Side-chain edits to an antibody Fv directed at a bacterial UPF0033 domain

The target is a small bacterial protein containing a UPF0033 domain. Its site is largely helical, with contributions from nearby loops and strands. The binder is an antibody Fv whose VH and VL chains are each numbered sequentially. All structures are predictions, and every effect on binding is computed from them rather than measured.

Target sequence: MVEVDVRGLSCPIPVVKTKKAMEQNPGQTLAVLTDNETSRENVSRLAENWGYQVQVEKVAGGYRLLLTPNKS

Starting design: VH: QVQLEQSGAEVKKPGSSVKVSCKASGPSSLSHHVSWVRQAPGQGLEWMGRILPVRDVRNYAQKFQGRVTFTADKSTATSYMELRSLKSEDTAVYYCARDVYHLVGFILDVWGLGTTVTVSS VL: DIVMTQSPLSLPVIPGEPASISCRSSQSLSNSAGFNYLDWYLQKPGQSPQLLIYLASYRASGVPDRFSGSGSGTDFTLTISRVEAEDVGVYYCLQTFNVKSYTFGGGTKLEIK

Backbone model:
């Protein structure tokens, strides 16, 4: 499982890093660590539109997003 | 610089189908969405849907659900829009557009020149 | 679907004068972070549409400074500070808030008096 830590980063960097990780790790599940609602929402929007299912877990200090590739 | 090359004009009879192609020229792998937009004579722009070829994700506007199919061939960097059961109201210019994720949203930043489809009896 | 309503339908302008085009949506286009998913396109006579403004207020590459976008939520405005002859054409707003169902406004035709 690929982990992407975008905590402490400002828009649009969390989305840019997540998109890069998706491109570099095709077909793999990603875990994205976020620390605010904006990053959670924007990363979720990207992932859903890129054919991933998004599971959001509230954790200490933010959110852990599990991005699972849809069957293609 | 990316350019989108569309197939030539088509004249079709009602009840038939049309398949329009959109080939990306330059360094493109169809790693972005392709949106399809049509414009009837003297009318405004109408979004038909989009496809993300690398992930095989498709979205169809409700009006066209069941009548339109988007496909793509990554080896030729070409996407296709097929519209079935044509009616005279489907006479329009059909555009493809590169639909890219920029900052935090999608934009249609590069457009093809359009393909005229005429449906007449 | 999100309904987009443009006004005016036609806008005759004297060159050098300002112009304003309105776009209203049937529901908010703002997300919780304050981004507004409203874009503006220009279709010059005989041409394909071209992007002018995205996310309500960001100018696309190569678009002159006389074009600006403003507004939020359901009310948006495209402003041309000084209209030039090359600005004639039809202006469309587009919402991409609902990525499964983009919708265009009906268009505003800008023409020279």

In the starting model, VH gathers around target Asn49 and Trp50, and its CDR-H3 extends to Pro12, Val15, Asn42 and Leu46. VL lies mainly against Glu41 and Arg45. Each design is compared with its parent, the best design up to that point. Binder residues carry a VH or VL label; other residues belong to the target.

1. VH H33Y scores below the parent. In CDR-H1, VH His33 hydrogen-bonds to the backbone of Asn49 and rests against Trp50, whereas the tyrosine variant cannot be placed reliably on the target. The extra reach of a hydroxyl-tipped ring may be hard to accommodate here, although no new contacts are available to confirm this.

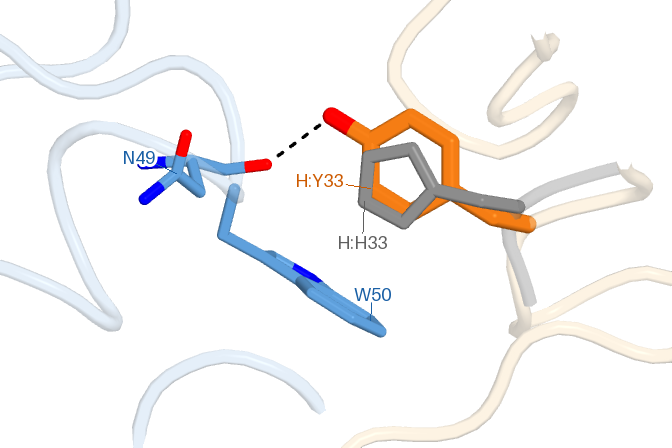
VH H33Y beside target Asn49 and Trp50, with the old side chain in gray, the new one in orange and target residues in blue. Throughout, dashed lines are the polar contacts of just the one model drawn; only those that persist from model to model count as bonds in the text.

2. With VH R55L, computed binding goes down sharply. VH Arg55, in CDR-H2, lies against Trp50 and hydrogen-bonds to the backbone of Trp50, Gly51 and Asn70. The leucine variant has no dependable binding geometry. Arginine combines length with a hydrogen-donating tip suited to exposed carbonyls, and leucine's lack of both probably accounts for the loss.

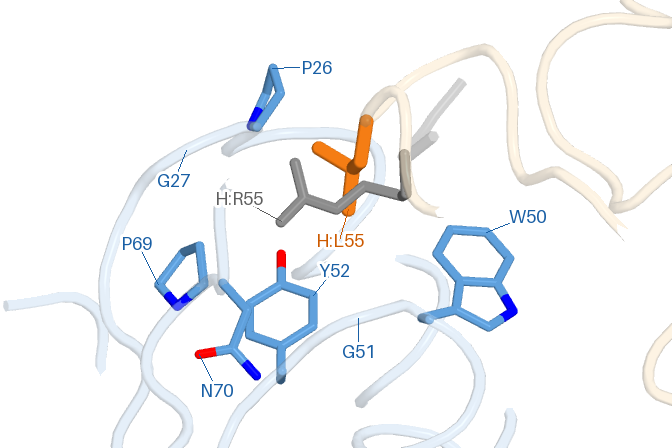
VH R55L with target Trp50, Gly51, Pro69 and Asn70.

3. VH V104I leaves predicted binding essentially unchanged, and the parent is retained. Both valine and isoleucine at this CDR-H3 position touch Asn42. They share a branched, nonpolar shape, and the additional carbon appears to fit without finding a new partner.

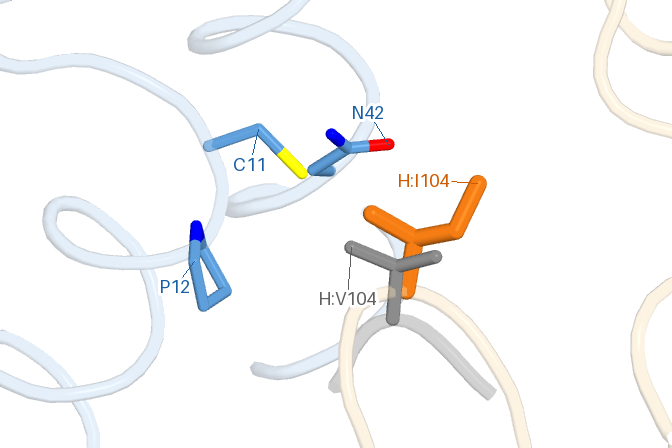
VH V104I near target Cys11, Pro12 and Asn42.

4. VL V99Y is favored by the calculation and becomes the parent. VL Val99, in CDR-L3, contacts only Asn49. Tyrosine keeps that contact and adds a hydrogen bond to Glu48, while VH His33 also settles against Asn49. The longer aromatic side chain plausibly helps by covering a stretch of helix that valine cannot reach.

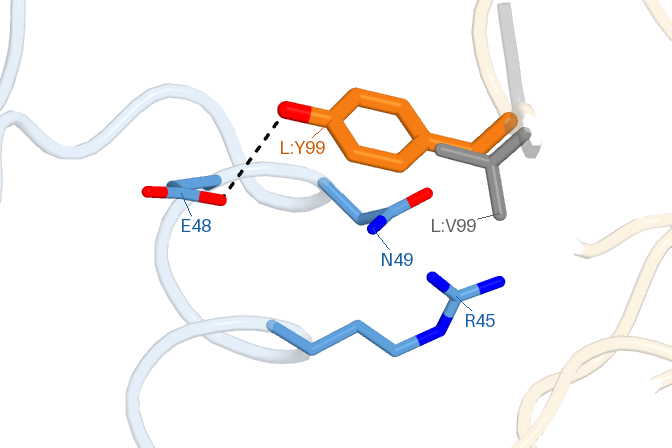
VL V99Y with target Arg45, Glu48 and Asn49.

5. VH L52P/V104F scores far below the parent. VH Leu52 in CDR-H2 ordinarily lies against Trp50, and VH Val104 against Asn42, but the variant's position on the target is uncertain. Proline could distort its loop and withdraw cover from the tryptophan, while phenylalanine could crowd Asn42. The two effects cannot be separated.

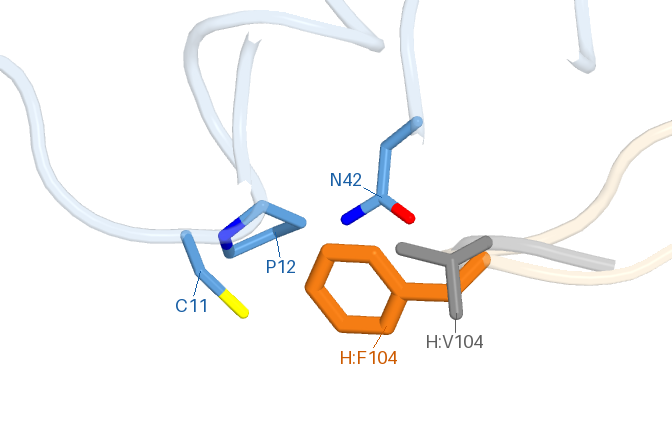
The VH V104F edit near target Cys11, Pro12 and Asn42.

6. Predicted binding is greatly reduced by VL Y37Q/T96V. Both parent residues engage Arg45, VL Tyr37 of CDR-L1 through its side chain and VL Thr96 of CDR-L3 through a backbone hydrogen bond. No convincing complex emerges for the variant. Glutamine removes a ring well suited to lying along arginine, and valine keeps the backbone groups but might shift them, so either edit may contribute.

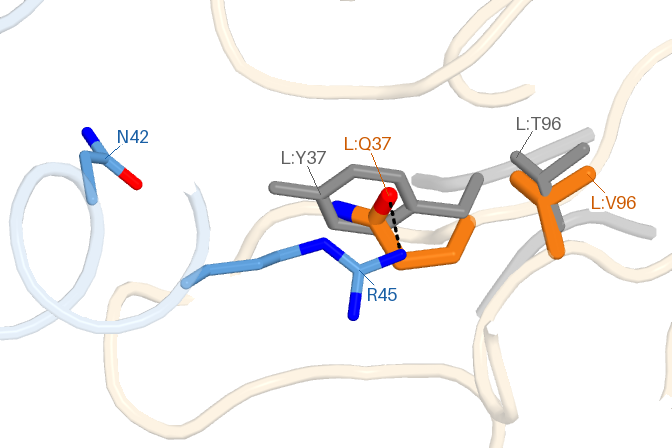
VL Y37Q/T96V beside target Asn42 and Arg45.

7. VL A60F scores above the parent and is carried forward. Neither alanine nor phenylalanine at this CDR-L2 position makes steady contact with the target. Elsewhere, VL Tyr99 gains packing against Glu48, while VH His33 loses its packing on Asn49 and VL Ala33 loses a backbone hydrogen bond to Glu41. These mixed shifts do not explain the gain.

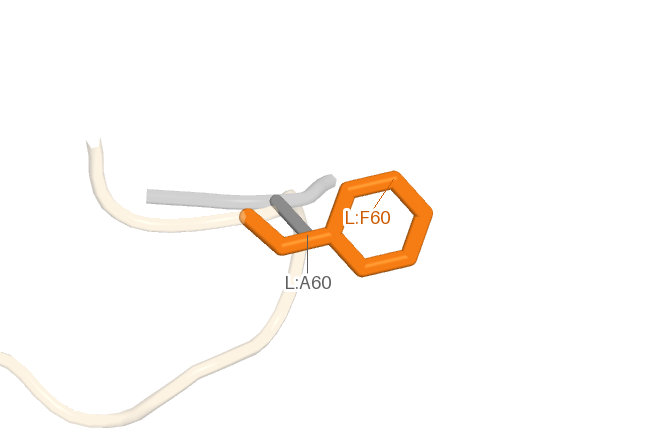
VL A60F, with no target residue close enough to be drawn.

8. VL Y99N is disfavored by the calculation, so tyrosine stays. VL Tyr99 covers Glu48 and Asn49. Asparagine still touches Asn49 and forms hydrogen bonds to it and to Arg45, but it gives up Glu48, and VH Tyr101 loses contact with Lys19. Together with the result for valine, this suggests that broad coverage of the helix is worth more here than added hydrogen bonds.

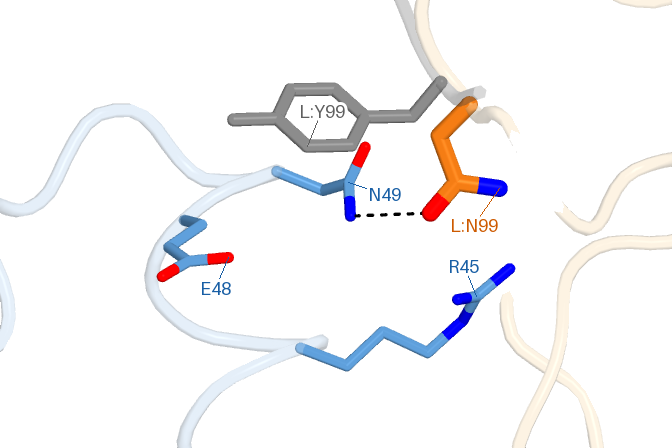
VL Y99N with target Arg45, Glu48 and Asn49.

9. Computed binding goes down steeply with VH L52K. The nonpolar contact between VH Leu52 and Trp50 gives way to a model with no trustworthy placement. Lysine presumably covers the indole ring less snugly, and it brings a positive charge into a loop that already carries VH Arg50 and VH Arg55.

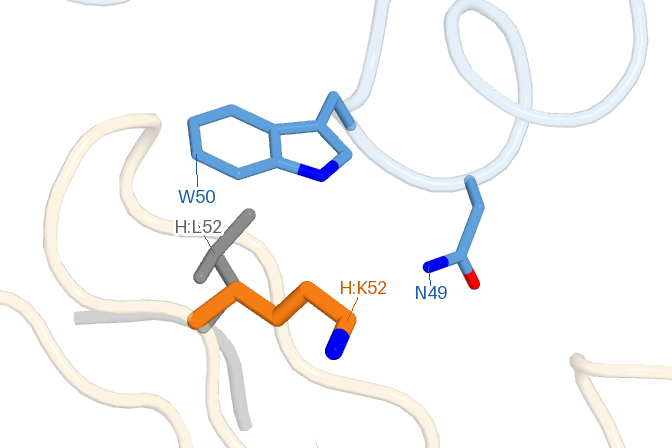
VH L52K near target Asn49 and Trp50.

10. VL Y37D is strongly disfavored by the calculation. The parent sets VL Tyr37 against Arg45, and with aspartate the complex is no longer modelled with confidence. Although an acid could in principle pair with arginine, this short side chain offers little surface. The result suggests that Arg45 is better served from this position by an aromatic ring than by an opposite charge.

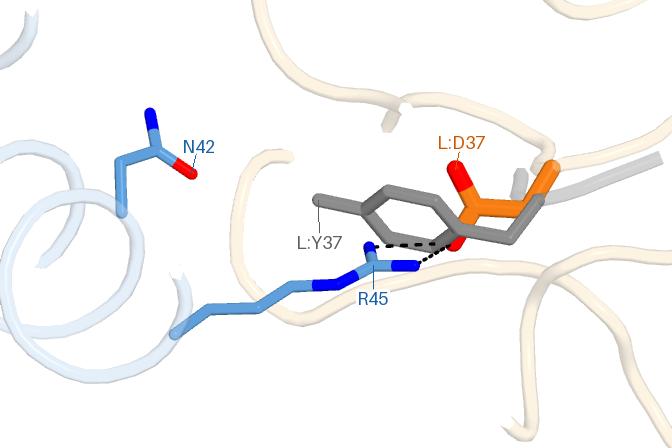
VL Y37D beside target Asn42 and Arg45.

11. Predicted binding is improved by VL S32R, which joins the parent. In CDR-L1, VL Ser32 hydrogen-bonds to Glu41, whereas arginine lies against that residue without the bond. A larger contact surface and general attraction to the acidic side chain may be responsible, but no salt bridge appears in the model.

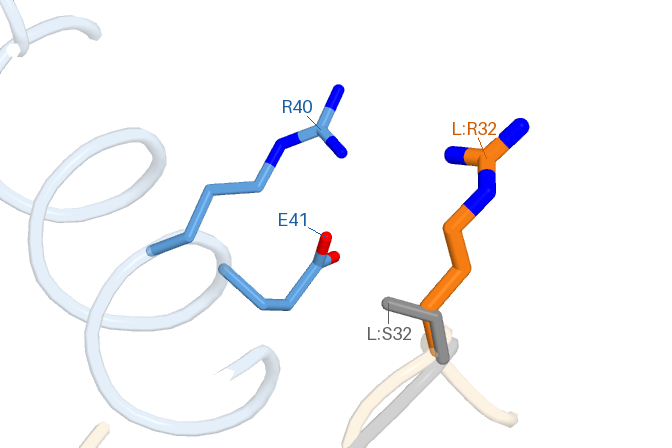
VL S32R with target Arg40 and Glu41.

12. VH V54Y falls far below the parent in score. VH Val54 of CDR-H2 only grazes Trp50. Tyrosine presses against both Trp50 and Pro26, and VH Arg55 picks up a hydrogen bond to the Asn70 backbone, but VH His33 loses contact with Trp50. The bulky ring may disturb the existing fit around the tryptophan, at a cost that its new contacts do not repay.

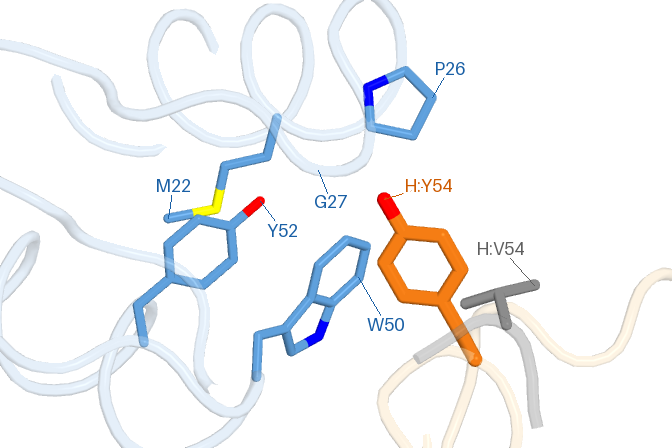
VH V54Y near target Met22, Pro26, Trp50 and Tyr52.

13. For VH Y101K, predicted binding is much reduced. VH Tyr101 in CDR-H3 spans Val15, Lys19 and Leu46, and the lysine variant finds no well-defined place on the target. This patch is mostly nonpolar and bordered by a positive charge, so lysine probably both fills it poorly and is repelled by Lys19.

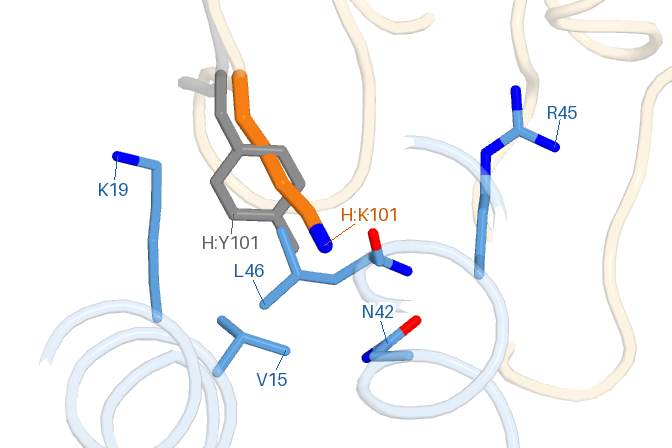
VH Y101K laid onto the parent's pose, with target Val15, Lys19 and Leu46.

14. VH R50H/L52I scores well below the parent, by a large margin. VH Arg50 of CDR-H2 hydrogen-bonds to Asn49, while histidine makes no lasting contact. VH Leu52 covers Trp50, while isoleucine merely brushes Asn49. Hydrogen bonds from VH His33 to the Asn49 backbone and from VH Arg55 to the Trp50 and Gly51 backbone also disappear. Gains elsewhere, including a bond from VL Tyr37 to Arg45, apparently do not offset this loosening, which cannot be assigned to either edit alone.

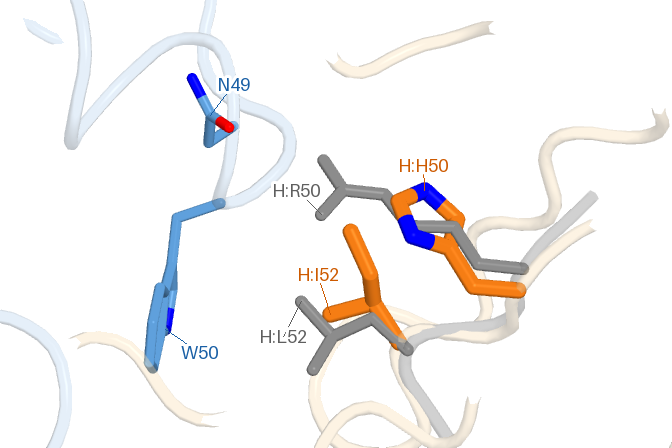
VH R50H/L52I beside target Asn49 and Trp50.

15. Computed binding goes down with VH F106I/VL N31Q. VH Phe106 of CDR-H3 lies across Asn49 and Trp50, but isoleucine scarcely reaches Asn49. In CDR-L1, glutamine contacts Glu41 as VL Asn31 does. Neighbors rearrange: VH Val54 gains contact with Trp50 as VH His33 shifts from it to Asn49, and VL Arg32 leaves Glu41. Losing the ring is a plausible cause, though neither edit is tested separately.

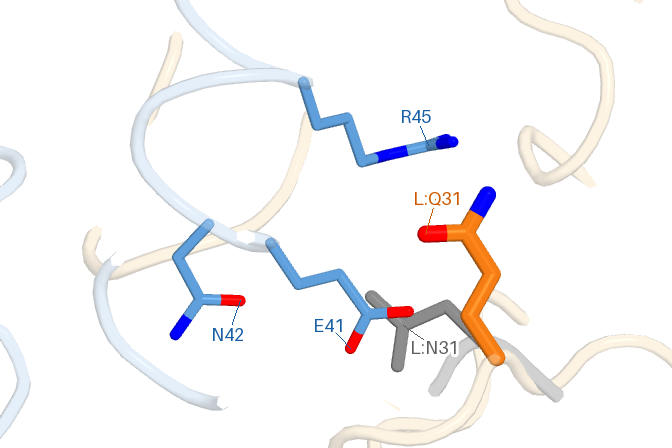
The VL N31Q edit with target Glu41, Asn42 and Arg45.

16. VH H33F/Y101F is favored by the calculation and replaces the parent. VH Phe33 gives up histidine's hydrogen bond to the Asn49 backbone and sits against both Asn49 and Trp50. VH Phe101 keeps tyrosine's contacts with Val15, Lys19 and Leu46. Plain nonpolar rings may suit both surfaces, although the share of each edit is unknown. The contrast with VH H33Y hints that tyrosine's hydroxyl is the obstacle at that position.

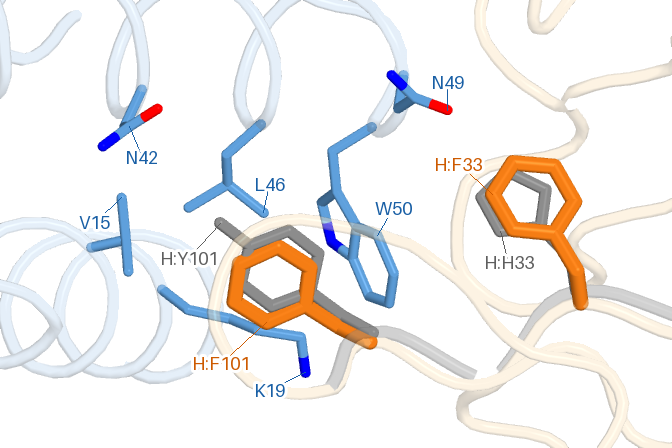
VH H33F/Y101F with target Val15, Lys19, Leu46, Asn49 and Trp50.

17. VH F101R scores far below the parent and is not kept. VH Phe101 rests on Val15, Lys19 and Leu46, whereas arginine holds no steady contact with the target. As with lysine, a flexible, positively charged side chain seems ill suited to a nonpolar patch beside Lys19.

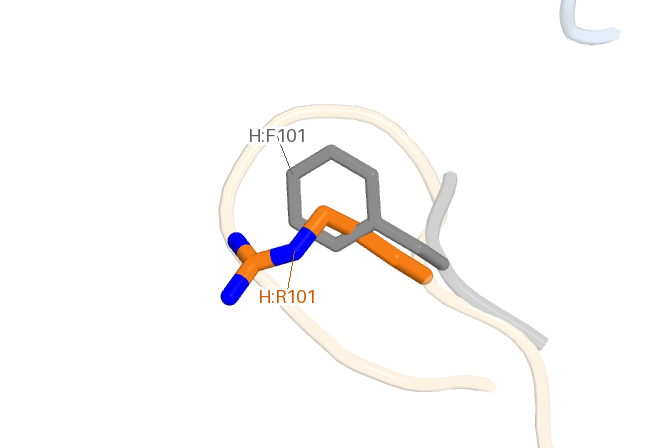
VH F101R with the parent laid onto the new pose, where no target residue is close enough to be drawn.

The best design is design 16, which carries VH H33F/Y101F and VL S32R/A60F/V99Y. It scores far above the starting design, and its interface is predicted with confidence.

Final design: VH: QVQLEQSGAEVKKPGSSVKVSCKASGPSSLSHFVSWVRQAPGQGLEWMGRILPVRDVRNYAQKFQGRVTFTADKSTATSYMELRSLKSEDTAVYYCARDVFHLVGFILDVWGLGTTVTVSS VL: DIVMTQSPLSLPVIPGEPASISCRSSQSLSNRAGFNYLDWYLQKPGQSPQLLIYLASYRFSGVPDRFSGSGSGTDFTLTISRVEAEDVGVYYCLQTFNYKSYTFGGGTKLEIK

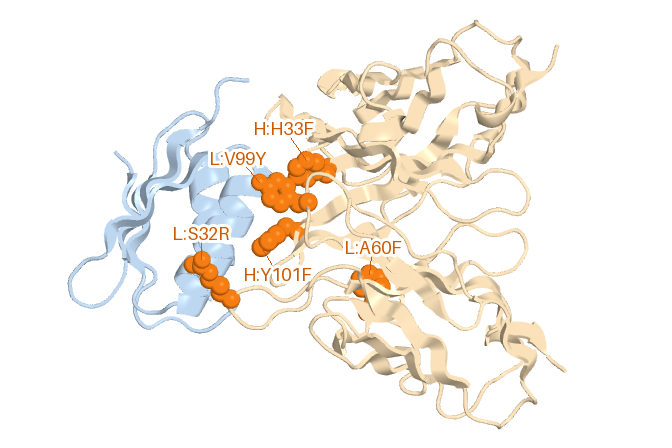
The final complex, with the target in pale blue, the binder in pale orange and side chains that differ from the start as orange spheres.

The predictions favor a close, largely nonpolar enclosure of Asn49 and Trp50, formed by VH Phe33, VH Leu52 and VH Phe106. Long hydrogen-bond donors complete it, with VH Arg50 reaching Asn49 and VH Arg55 reaching the backbone of Trp50 and Gly51. The patch of Val15, Lys19 and Leu46 calls for an uncharged aromatic ring at VH 101, while valine or isoleucine serves equally at VH 104 against Asn42.

On the VL side, the models favor Tyr37 against Arg45, alongside backbone hydrogen bonds from VL Thr96 and VL Phe97, and VL Tyr99 across Glu48 and Asn49. Arginine is preferred to serine at VL 32 beside Glu41, even though it lies near the like charge of Arg40. VL Phe60 is favored without an evident interface role.

The calculations argue against positive charge at VH 52 or VH 101, tyrosine at VH 33 or VH 54, leucine at VH 55, and small polar replacements for the rings at VL 37 and VL 99. Overall, predicted binding to this target benefits from well-fitted aromatic cover, provided the arginine contacts around Asn49 and Trp50 remain intact.